Nanobody edits against a Lactobacillaceae FeS cluster biogenesis domain-containing protein

Target, an FeS cluster biogenesis domain-containing protein: MKIEVTEQAQAKLEKYVEADKKILLDLDDGFGRYSDEGTCALLTKFRILVLDEGADLSDYSVHLESPIGTIYFKDSAKAFLDDGMSLKVDPKTQLLVFSNTKEIIDKSVNIIDAK

Starting nanobody (VHH, 126 residues): QVQLVESGGGLVQAGGSLRLSCAASGRITRILTMGWYRQAPGKQRELVAAINFADEIKYGDFVKGRFTISRGNAKNTVYLQMNSLSVEDTAVYYCAAVFVEPSSDGDIYSISDPYWGQGTQVTVSS

Structure prediction before any mutation:
Amino acid sequence: MKIEVTEQAQAKLEKYVEADKKILLDLDDGFGRYSDEGTCALLTKFRILVLDEGADLSDYSVHLESPIGTIYFKDSAKAFLDDGMSLKVDPKTQLLVFSNTKEIIDKSVNIIDAK
Amino acid sequence: QVQLVESGGGLVQAGGSLRLSCAASGRITRILTMGWYRQAPGKQRELVAAINFADEIKYGDFVKGRFTISRGNAKNTVYLQMNSLSVEDTAVYYCAAVFVEPSSDGDIYSISDPYWGQGTQVTVSS
Repeated sequence: MKIEVTEQAQAKLEKYVEADKKILLDLDDGFGRYSDEGTCALLTKFRILVLDEGADLSDYSVHLESPIGTIYFKDSAKAFLDDGMSLKVDPKTQLLVFSNTKEIIDKSVNIIDAK
Repeated sequence: QVQLVESGGGLVQAGGSLRLSCAASGRITRILTMGWYRQAPGKQRELVAAINFADEIKYGDFVKGRFTISRGNAKNTVYLQMNSLSVEDTAVYYCAAVFVEPSSDGDIYSISDPYWGQGTQVTVSS
């Protein structure tokens, strides 16, 4: 399964790829292994989660092939996936935008380096 | 344009039960998370129960098996069955939800900020 990653989006991630980090396109809804649990008004939101090479990826068995290598995605969110997914950069905000063929899914995807 | 309408609050004796309902209305592409939060006077708002689009469920630690969240047949409705209520459960209970919704342009959809209902009072008497 493939995801388009534009050259501008690749540029935001290249230092992590060069450092052999794991790149996750992660739906953070408070239910996952790496979710923060401290906020009483928890938001549901996509993020790029950056993890160390040895991190536990057992919940992230969906692999998206991209120009920067494998992007990991959790099985529970696979309903968002289709054949026309993309990560792009909004030229006004400089934030990552995650889309599929049906919709822009999240127009403000932050990069979180959790080490 | 999205509204959350709560019902089912009220006065109940300790040891009693209540069932709260919340229905979302408006233009919604899909529901990502719905749940219940509560706030007692002088305290911070806290999670009671939430359910996500994949039917994963989370409860606040104080629930201890007494409350059950469920989703209605229409998927835009959640319920909170509250059993074995005590005076410490007295609070305003808020429905909250996050959706994928259309932008003002109508051509762009995105994950929303959280929507909150007006709240429903639950009062547990001794």

The site on the target is mostly loop: Asp29 to Phe31, Cys40, Leu42 to Thr44, Ser76, Ala77 and Glu103 to Asp106. Strands contribute Leu27, Lys45 and Phe46, and a helix adds Ala79 and Phe80. All structures and outcomes here are computed predictions, and none comes from an assay. Numbering is sequential along each chain and follows no antibody scheme. Each round edits the working design, meaning the best one so far. The starting nanobody has no reliably modelled position on the target.

Round 1. For the V100A+S110A variant, predicted affinity relative to the working design stays about level. Both edits trim CDR3 side chains, removing a branched hydrophobic group and a hydroxyl. Neither version can be placed on the target with confidence, so there are no contacts to compare. The starting sequence remains the working design.

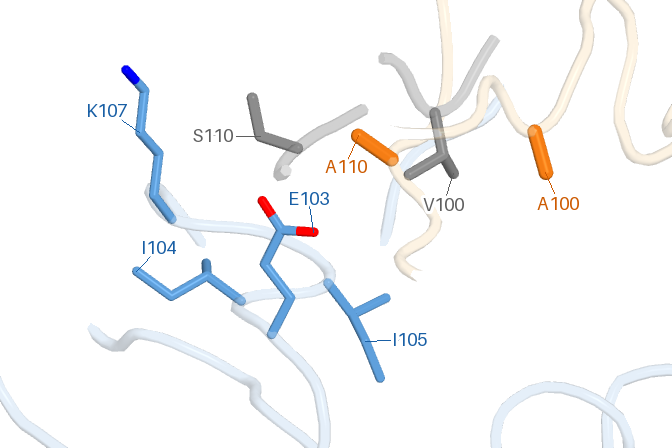
V100A+S110A near target Glu103, Ile104, Ile105 and Lys107, with old side chains gray, new ones orange and target residues blue. Each close-up shows one of several predicted models, with close polar atoms joined by dashes; some don't hold up in repeat predictions, and the text doesn't count them.

Round 2. Scoring L32Q+E56P predicts poorer binding to the target. A hydrophobic CDR1 leucine becomes polar, and a CDR2 glutamate becomes proline, which restricts the backbone. Either could be costly, but without a dependable model of the complex the cause stays open. Both edits are dropped.

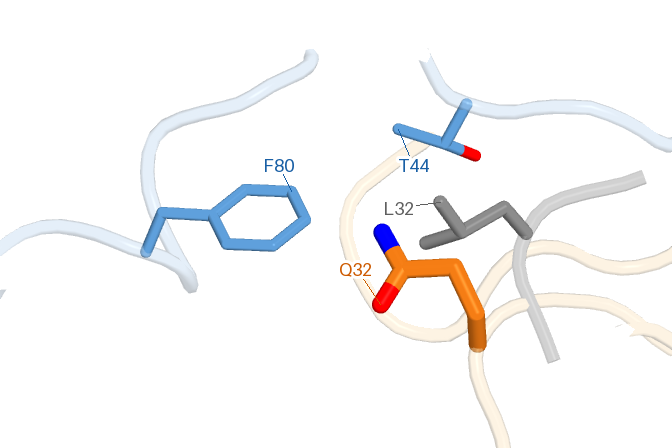
L32Q beside target Thr44 and Phe80.

Round 3. For the E56G+I111P variant, the computed binding affinity declines. Glycine removes the CDR2 side chain and loosens the backbone, while proline replaces a large hydrophobic residue in CDR3 and stiffens it. The binding geometry is uncertain before and after, so contacts cannot explain the loss. The working design is unchanged.

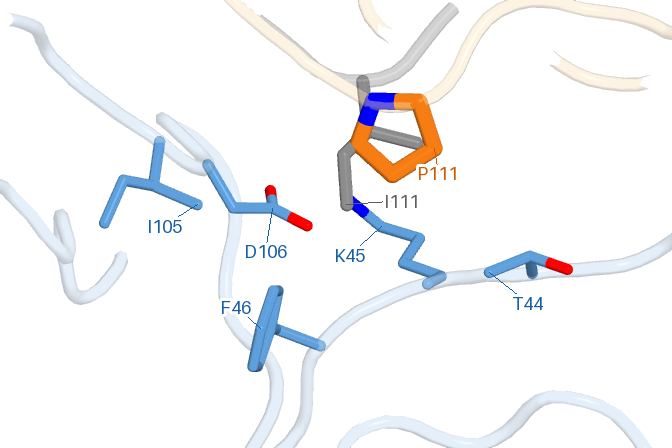
I111P near target Thr44, Lys45, Phe46, Ile105 and Asp106.

Round 4. For the F53L variant, predicted affinity for the target rises. The nanobody now takes a well-defined position, with its CDR2 Leu53 lightly touching target Leu27, Ser76 and Phe80. These contacts are slight, so the benefit may come from removing a bulky, rigid ring while keeping the position hydrophobic. F53L enters the working design.

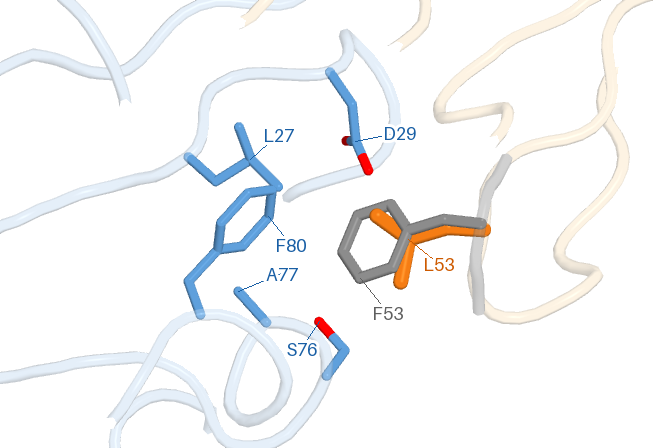
F53L among target Leu27, Asp29, Ser76, Ala77 and Phe80.

Round 5. Scoring N52E+E56D predicts far poorer binding. In the working design, CDR2 Asn52 hydrogen-bonds to target Asp29, and binder Glu56 already lies near that same negative charge. Both binder residues rest against target Phe31. The variant adds another carboxylate here and loses its defined placement. Repulsion from Asp29 is a plausible cause, although shortening residue 56 may contribute. The pair is discarded.

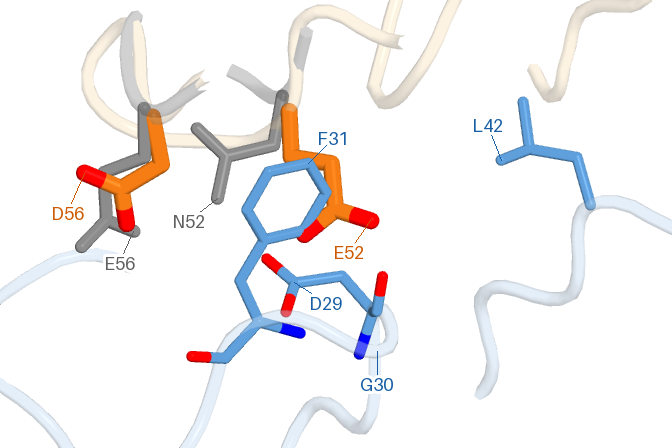
N52E+E56D laid onto the earlier design's pose, with target Asp29, Gly30, Phe31 and Leu42.

Round 6. For the D107Y variant, the modelled binding affinity holds about steady. CDR3 Asp107 only grazes target Lys102, and the tyrosine finds no lasting partner, which suggests a position at the fringe of the interface. Elsewhere, binder Arg30 gains contact with target Phe80, to no evident benefit. The edit is not kept.

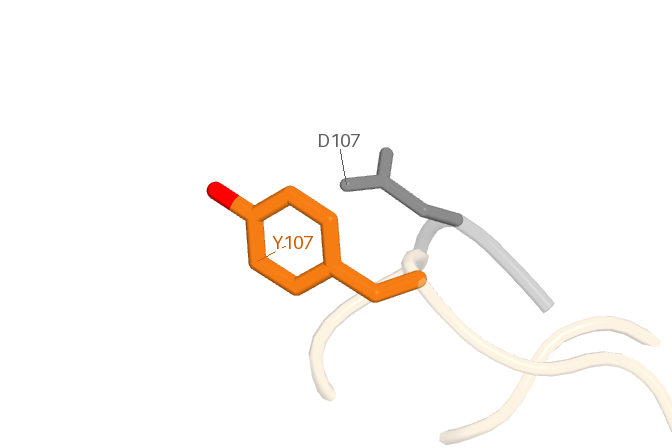
D107Y, with no target residue close enough to be drawn.

Round 7. For the T33V+E56I variant, expected affinity relative to the working design falls. CDR1 Thr33 lies against target Leu42 and hydrogen-bonds to target Thr44, a bond that a valine side chain cannot make. Isoleucine at binder position 56 removes the like charge near target Asp29, yet the variant has no dependable placement. Making both positions nonpolar may cost more than that relief offers, but the two effects cannot be separated. Neither edit is retained.

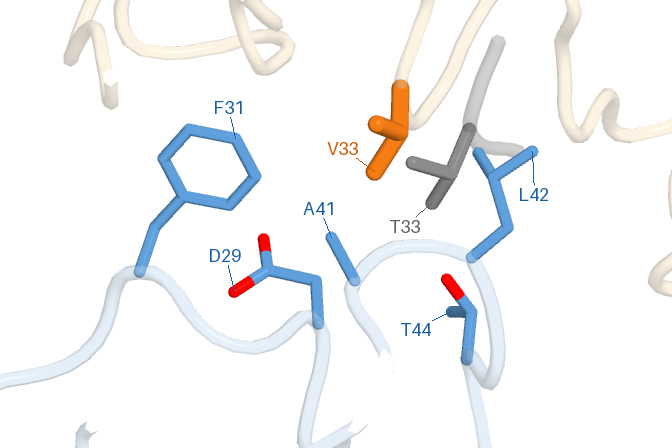
T33V near target Asp29, Phe31, Leu42 and Thr44.

Round 8. Scoring M34L predicts essentially unchanged binding. CDR1 Met34 just brushes target Leu42, and the shorter leucine makes no consistent contact, so this side chain seems to contribute little directly. Binder Arg30 gains packing against target Phe80, while binder Tyr109 loses its packing against target Glu103. The working design keeps methionine.

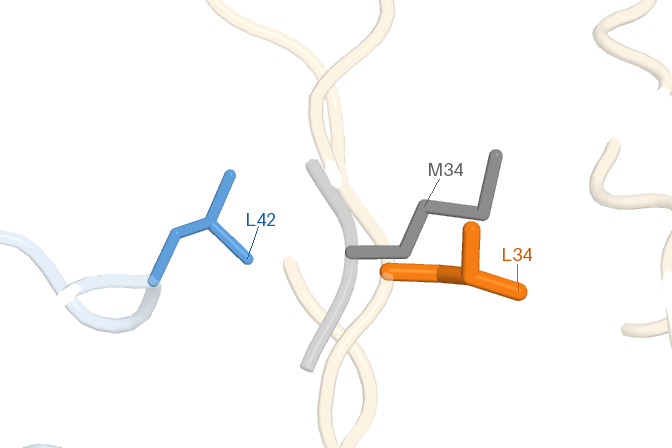
M34L beside target Leu42.

Round 9. For the N52V+S110Y variant, the predicted binding affinity declines. Valine cannot reproduce the side-chain hydrogen bonding of Asn52, whose partner is target Asp29. In CDR3, a large ring replaces Ser110, which only skims target Ile104 and Ile105. The complex is no longer modelled with confidence. Loss of the amide would fit both this result and round 5, though crowding by the tyrosine is also possible. Both edits are dropped.

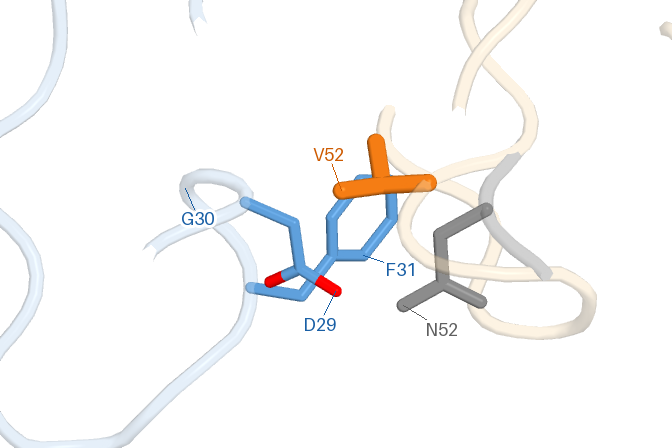
N52V laid onto the earlier design's pose, with target Asp29, Gly30 and Phe31.

Round 10. For the T33I+V100F variant, computed affinity for the target rises. Binder residue 33 gives up its hydrogen bond to target Thr44, but as isoleucine it lies against target Asp29 and Phe31 as well as Leu42. In CDR3, Phe100 keeps the valine's contact with target Phe80 and extends to Glu103 and Ile105. Binder Leu32 and Val98 lose their packing against target Thr44, and binder Ile111 loses a backbone hydrogen bond with target Ile105. The broader nonpolar contact apparently outweighs these losses, though neither edit can be credited alone. Both are carried forward.

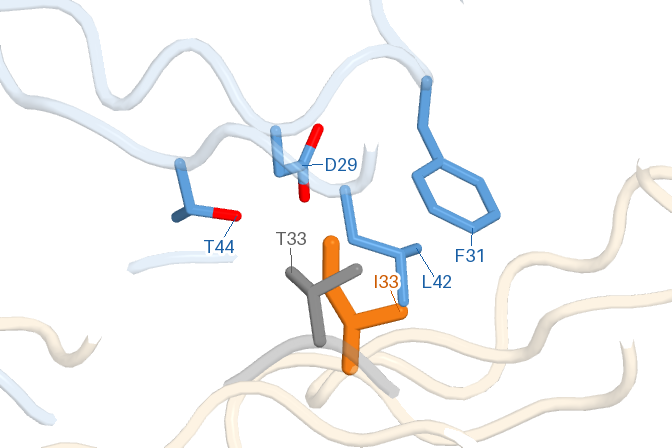
T33I among target Asp29, Phe31, Leu42 and Thr44.

Round 11. Scoring I51V+I57F predicts about the same binding as the working design. Both CDR2 positions have only glancing contact with target Phe31, before and after, even though one side chain shrinks and the other grows. Neither seems well placed to press on that ring. Binder Ile33 also loses its packing against target Leu42. The pair is set aside.

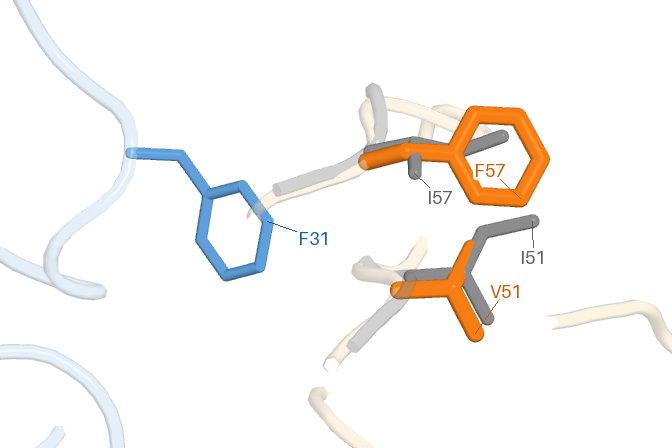
I51V+I57F beside target Phe31.

Round 12. For the R30Y variant, the expected binding affinity holds about steady. CDR1 Arg30 makes only faint contact with Ala79 and Phe80 on the target helix. Tyrosine settles against Ala79 and hydrogen-bonds to its backbone. The closer fit brings no clear gain, and the contacts do not show why. Arginine stays in the working design.

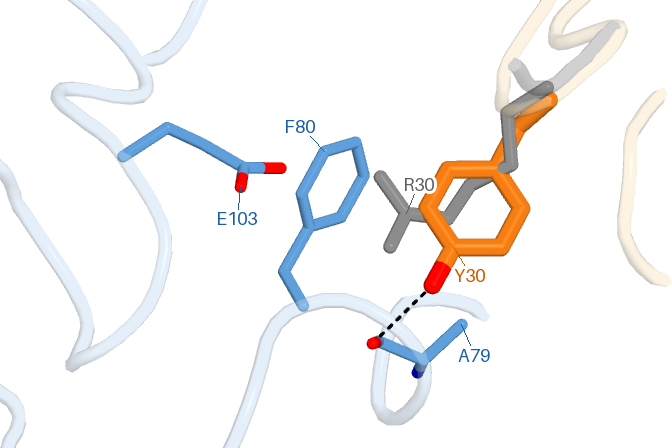
R30Y near target Ala79, Phe80 and Glu103.

Round 13. For the T29L+A54G variant, predicted affinity relative to the working design rises. CDR1 Thr29 has no stable contact, and leucine there merely grazes target Glu103. In CDR2, Ala54 rests against target Ser76, whereas glycine forms a backbone-to-backbone hydrogen bond with it. Binder Glu56 also gains a hydrogen bond to Ser76, and binder Leu53 now packs against target Phe80, while binder Tyr109 loses its packing with Glu103. Removing the methyl group plausibly lets CDR2 sit closer, although a contribution from Leu29 cannot be excluded. Both edits are kept.

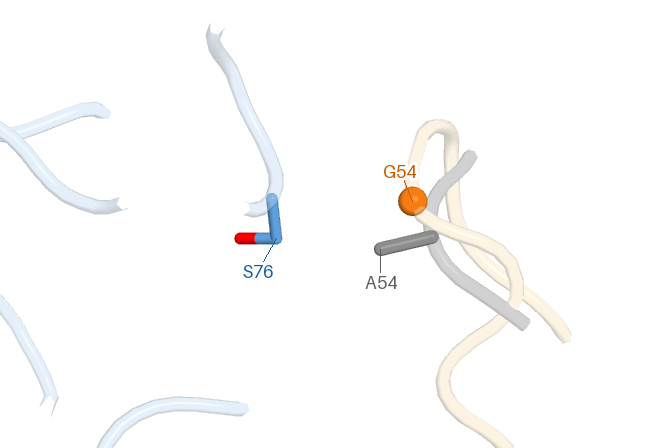
A54G beside target Ser76.

Round 14. Scoring G54L predicts far poorer binding to the target. Binder Gly54 holds its backbone against that of target Ser76, and with leucine there the nanobody has no well-defined placement. This single edit shows how sensitive the position is. The likely reading is that space is tight: alanine can be accommodated, but a large branched side chain blocks the approach. Glycine stays.

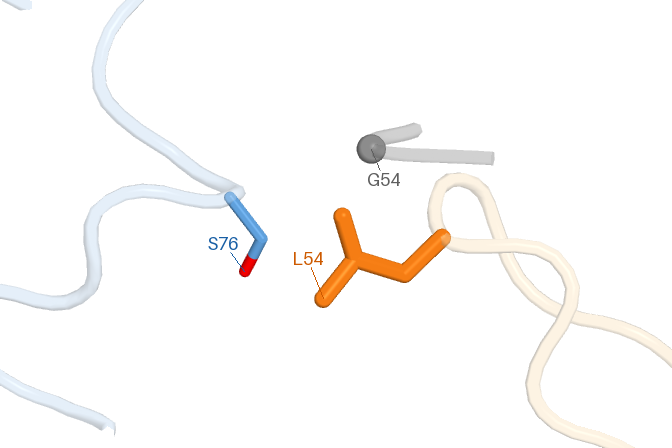
G54L beside target Ser76.

Round 15. For the R30Y variant, made on the current working design, the modelled binding affinity improves. Here binder Arg30 hydrogen-bonds to the backbone of target Ala79, lies against Phe80 and forms a salt bridge with Glu103. Tyrosine gives up the salt bridge, keeps the hydrogen bond and covers both Ala79 and Phe80. In round 12 it packs against Ala79 alone, so T29L+A54G may position the loops to let the ring use more of this nonpolar helix surface. R30Y joins the working design.

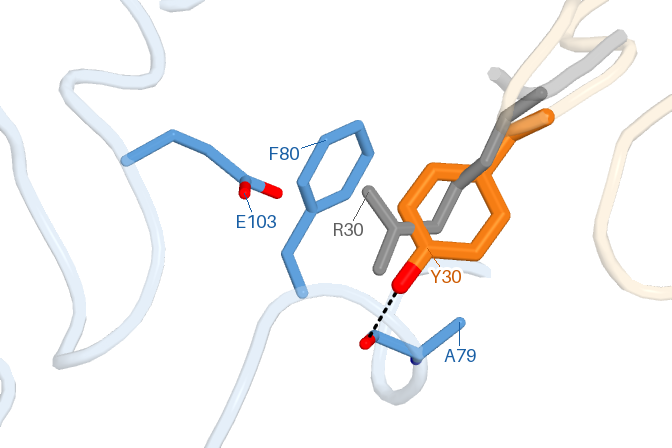
R30Y with target Ala79, Phe80 and Glu103.

Round 16. For the I33V+S103D variant, predicted affinity for the target rises. Binder Val33 keeps the contact with target Phe31 but gives up those with Asp29 and Leu42, while neighbouring binder Leu32 regains its packing against target Thr44. CDR3 residue 103 has no persistent contact as serine or aspartate. The smaller valine may let CDR1 settle, but an indirect effect of the new charge is also possible. Valine's presence here suggests that the loss in round 7 reflects E56I or the different surrounding sequence. Both edits are kept.

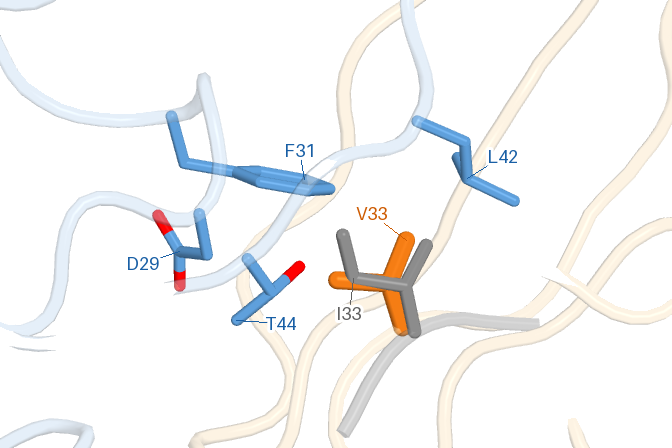
I33V among target Asp29, Phe31, Leu42 and Thr44.

The best design overall is T29L+R30Y+T33V+F53L+A54G+V100F+S103D. It is predicted to bind far better than the start, and its interface is modelled with confidence.

Final sequence: QVQLVESGGGLVQAGGSLRLSCAASGRILYILVMGWYRQAPGKQRELVAAINLGDEIKYGDFVKGRFTISRGNAKNTVYLQMNSLSVEDTAVYYCAAVFFEPDSDGDIYSISDPYWGQGTQVTVSS

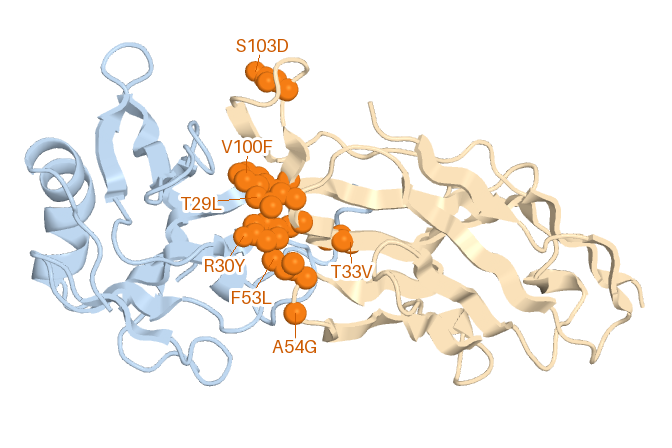
The whole final complex, with the target pale blue, the binder pale orange and side chains that differ from the start as orange spheres.

The predictions favor a binder that covers the target's exposed hydrophobic residues. Target Phe80 is met by binder Tyr30, Leu32, Leu53 and Phe100, with Tyr30 also bonding to the target Ala79 backbone and Phe100 reaching target Glu103 and Ile105. Aromatic rings suit binder positions 30 and 100, whereas position 53 does better with leucine. Target Phe31 is covered by binder Val33, Ala50, Asn52 and Lys58, and a modest aliphatic side chain suffices at 33. Binder Tyr37, Val98, Ile111 and Pro114 supply nonpolar surface for the target stretch from Leu42 to Phe46.

In CDR2, the predictions favor a close polar fit: a neutral amide at 52 for target Asp29, glycine at 54 and glutamate at 56 for target Ser76, and lysine at 58 for the target Gly30 backbone. They argue against bulk at 54 and probably against added negative charge near Asp29. Every variant that replaces Asn52 or Glu56 fares worse, although each carries a second edit. The changes tried at binder positions 34, 51, 57 and 107 offer little. As position 30 shows, however, a neutral edit that makes good contacts can be worth repeating once its surroundings change.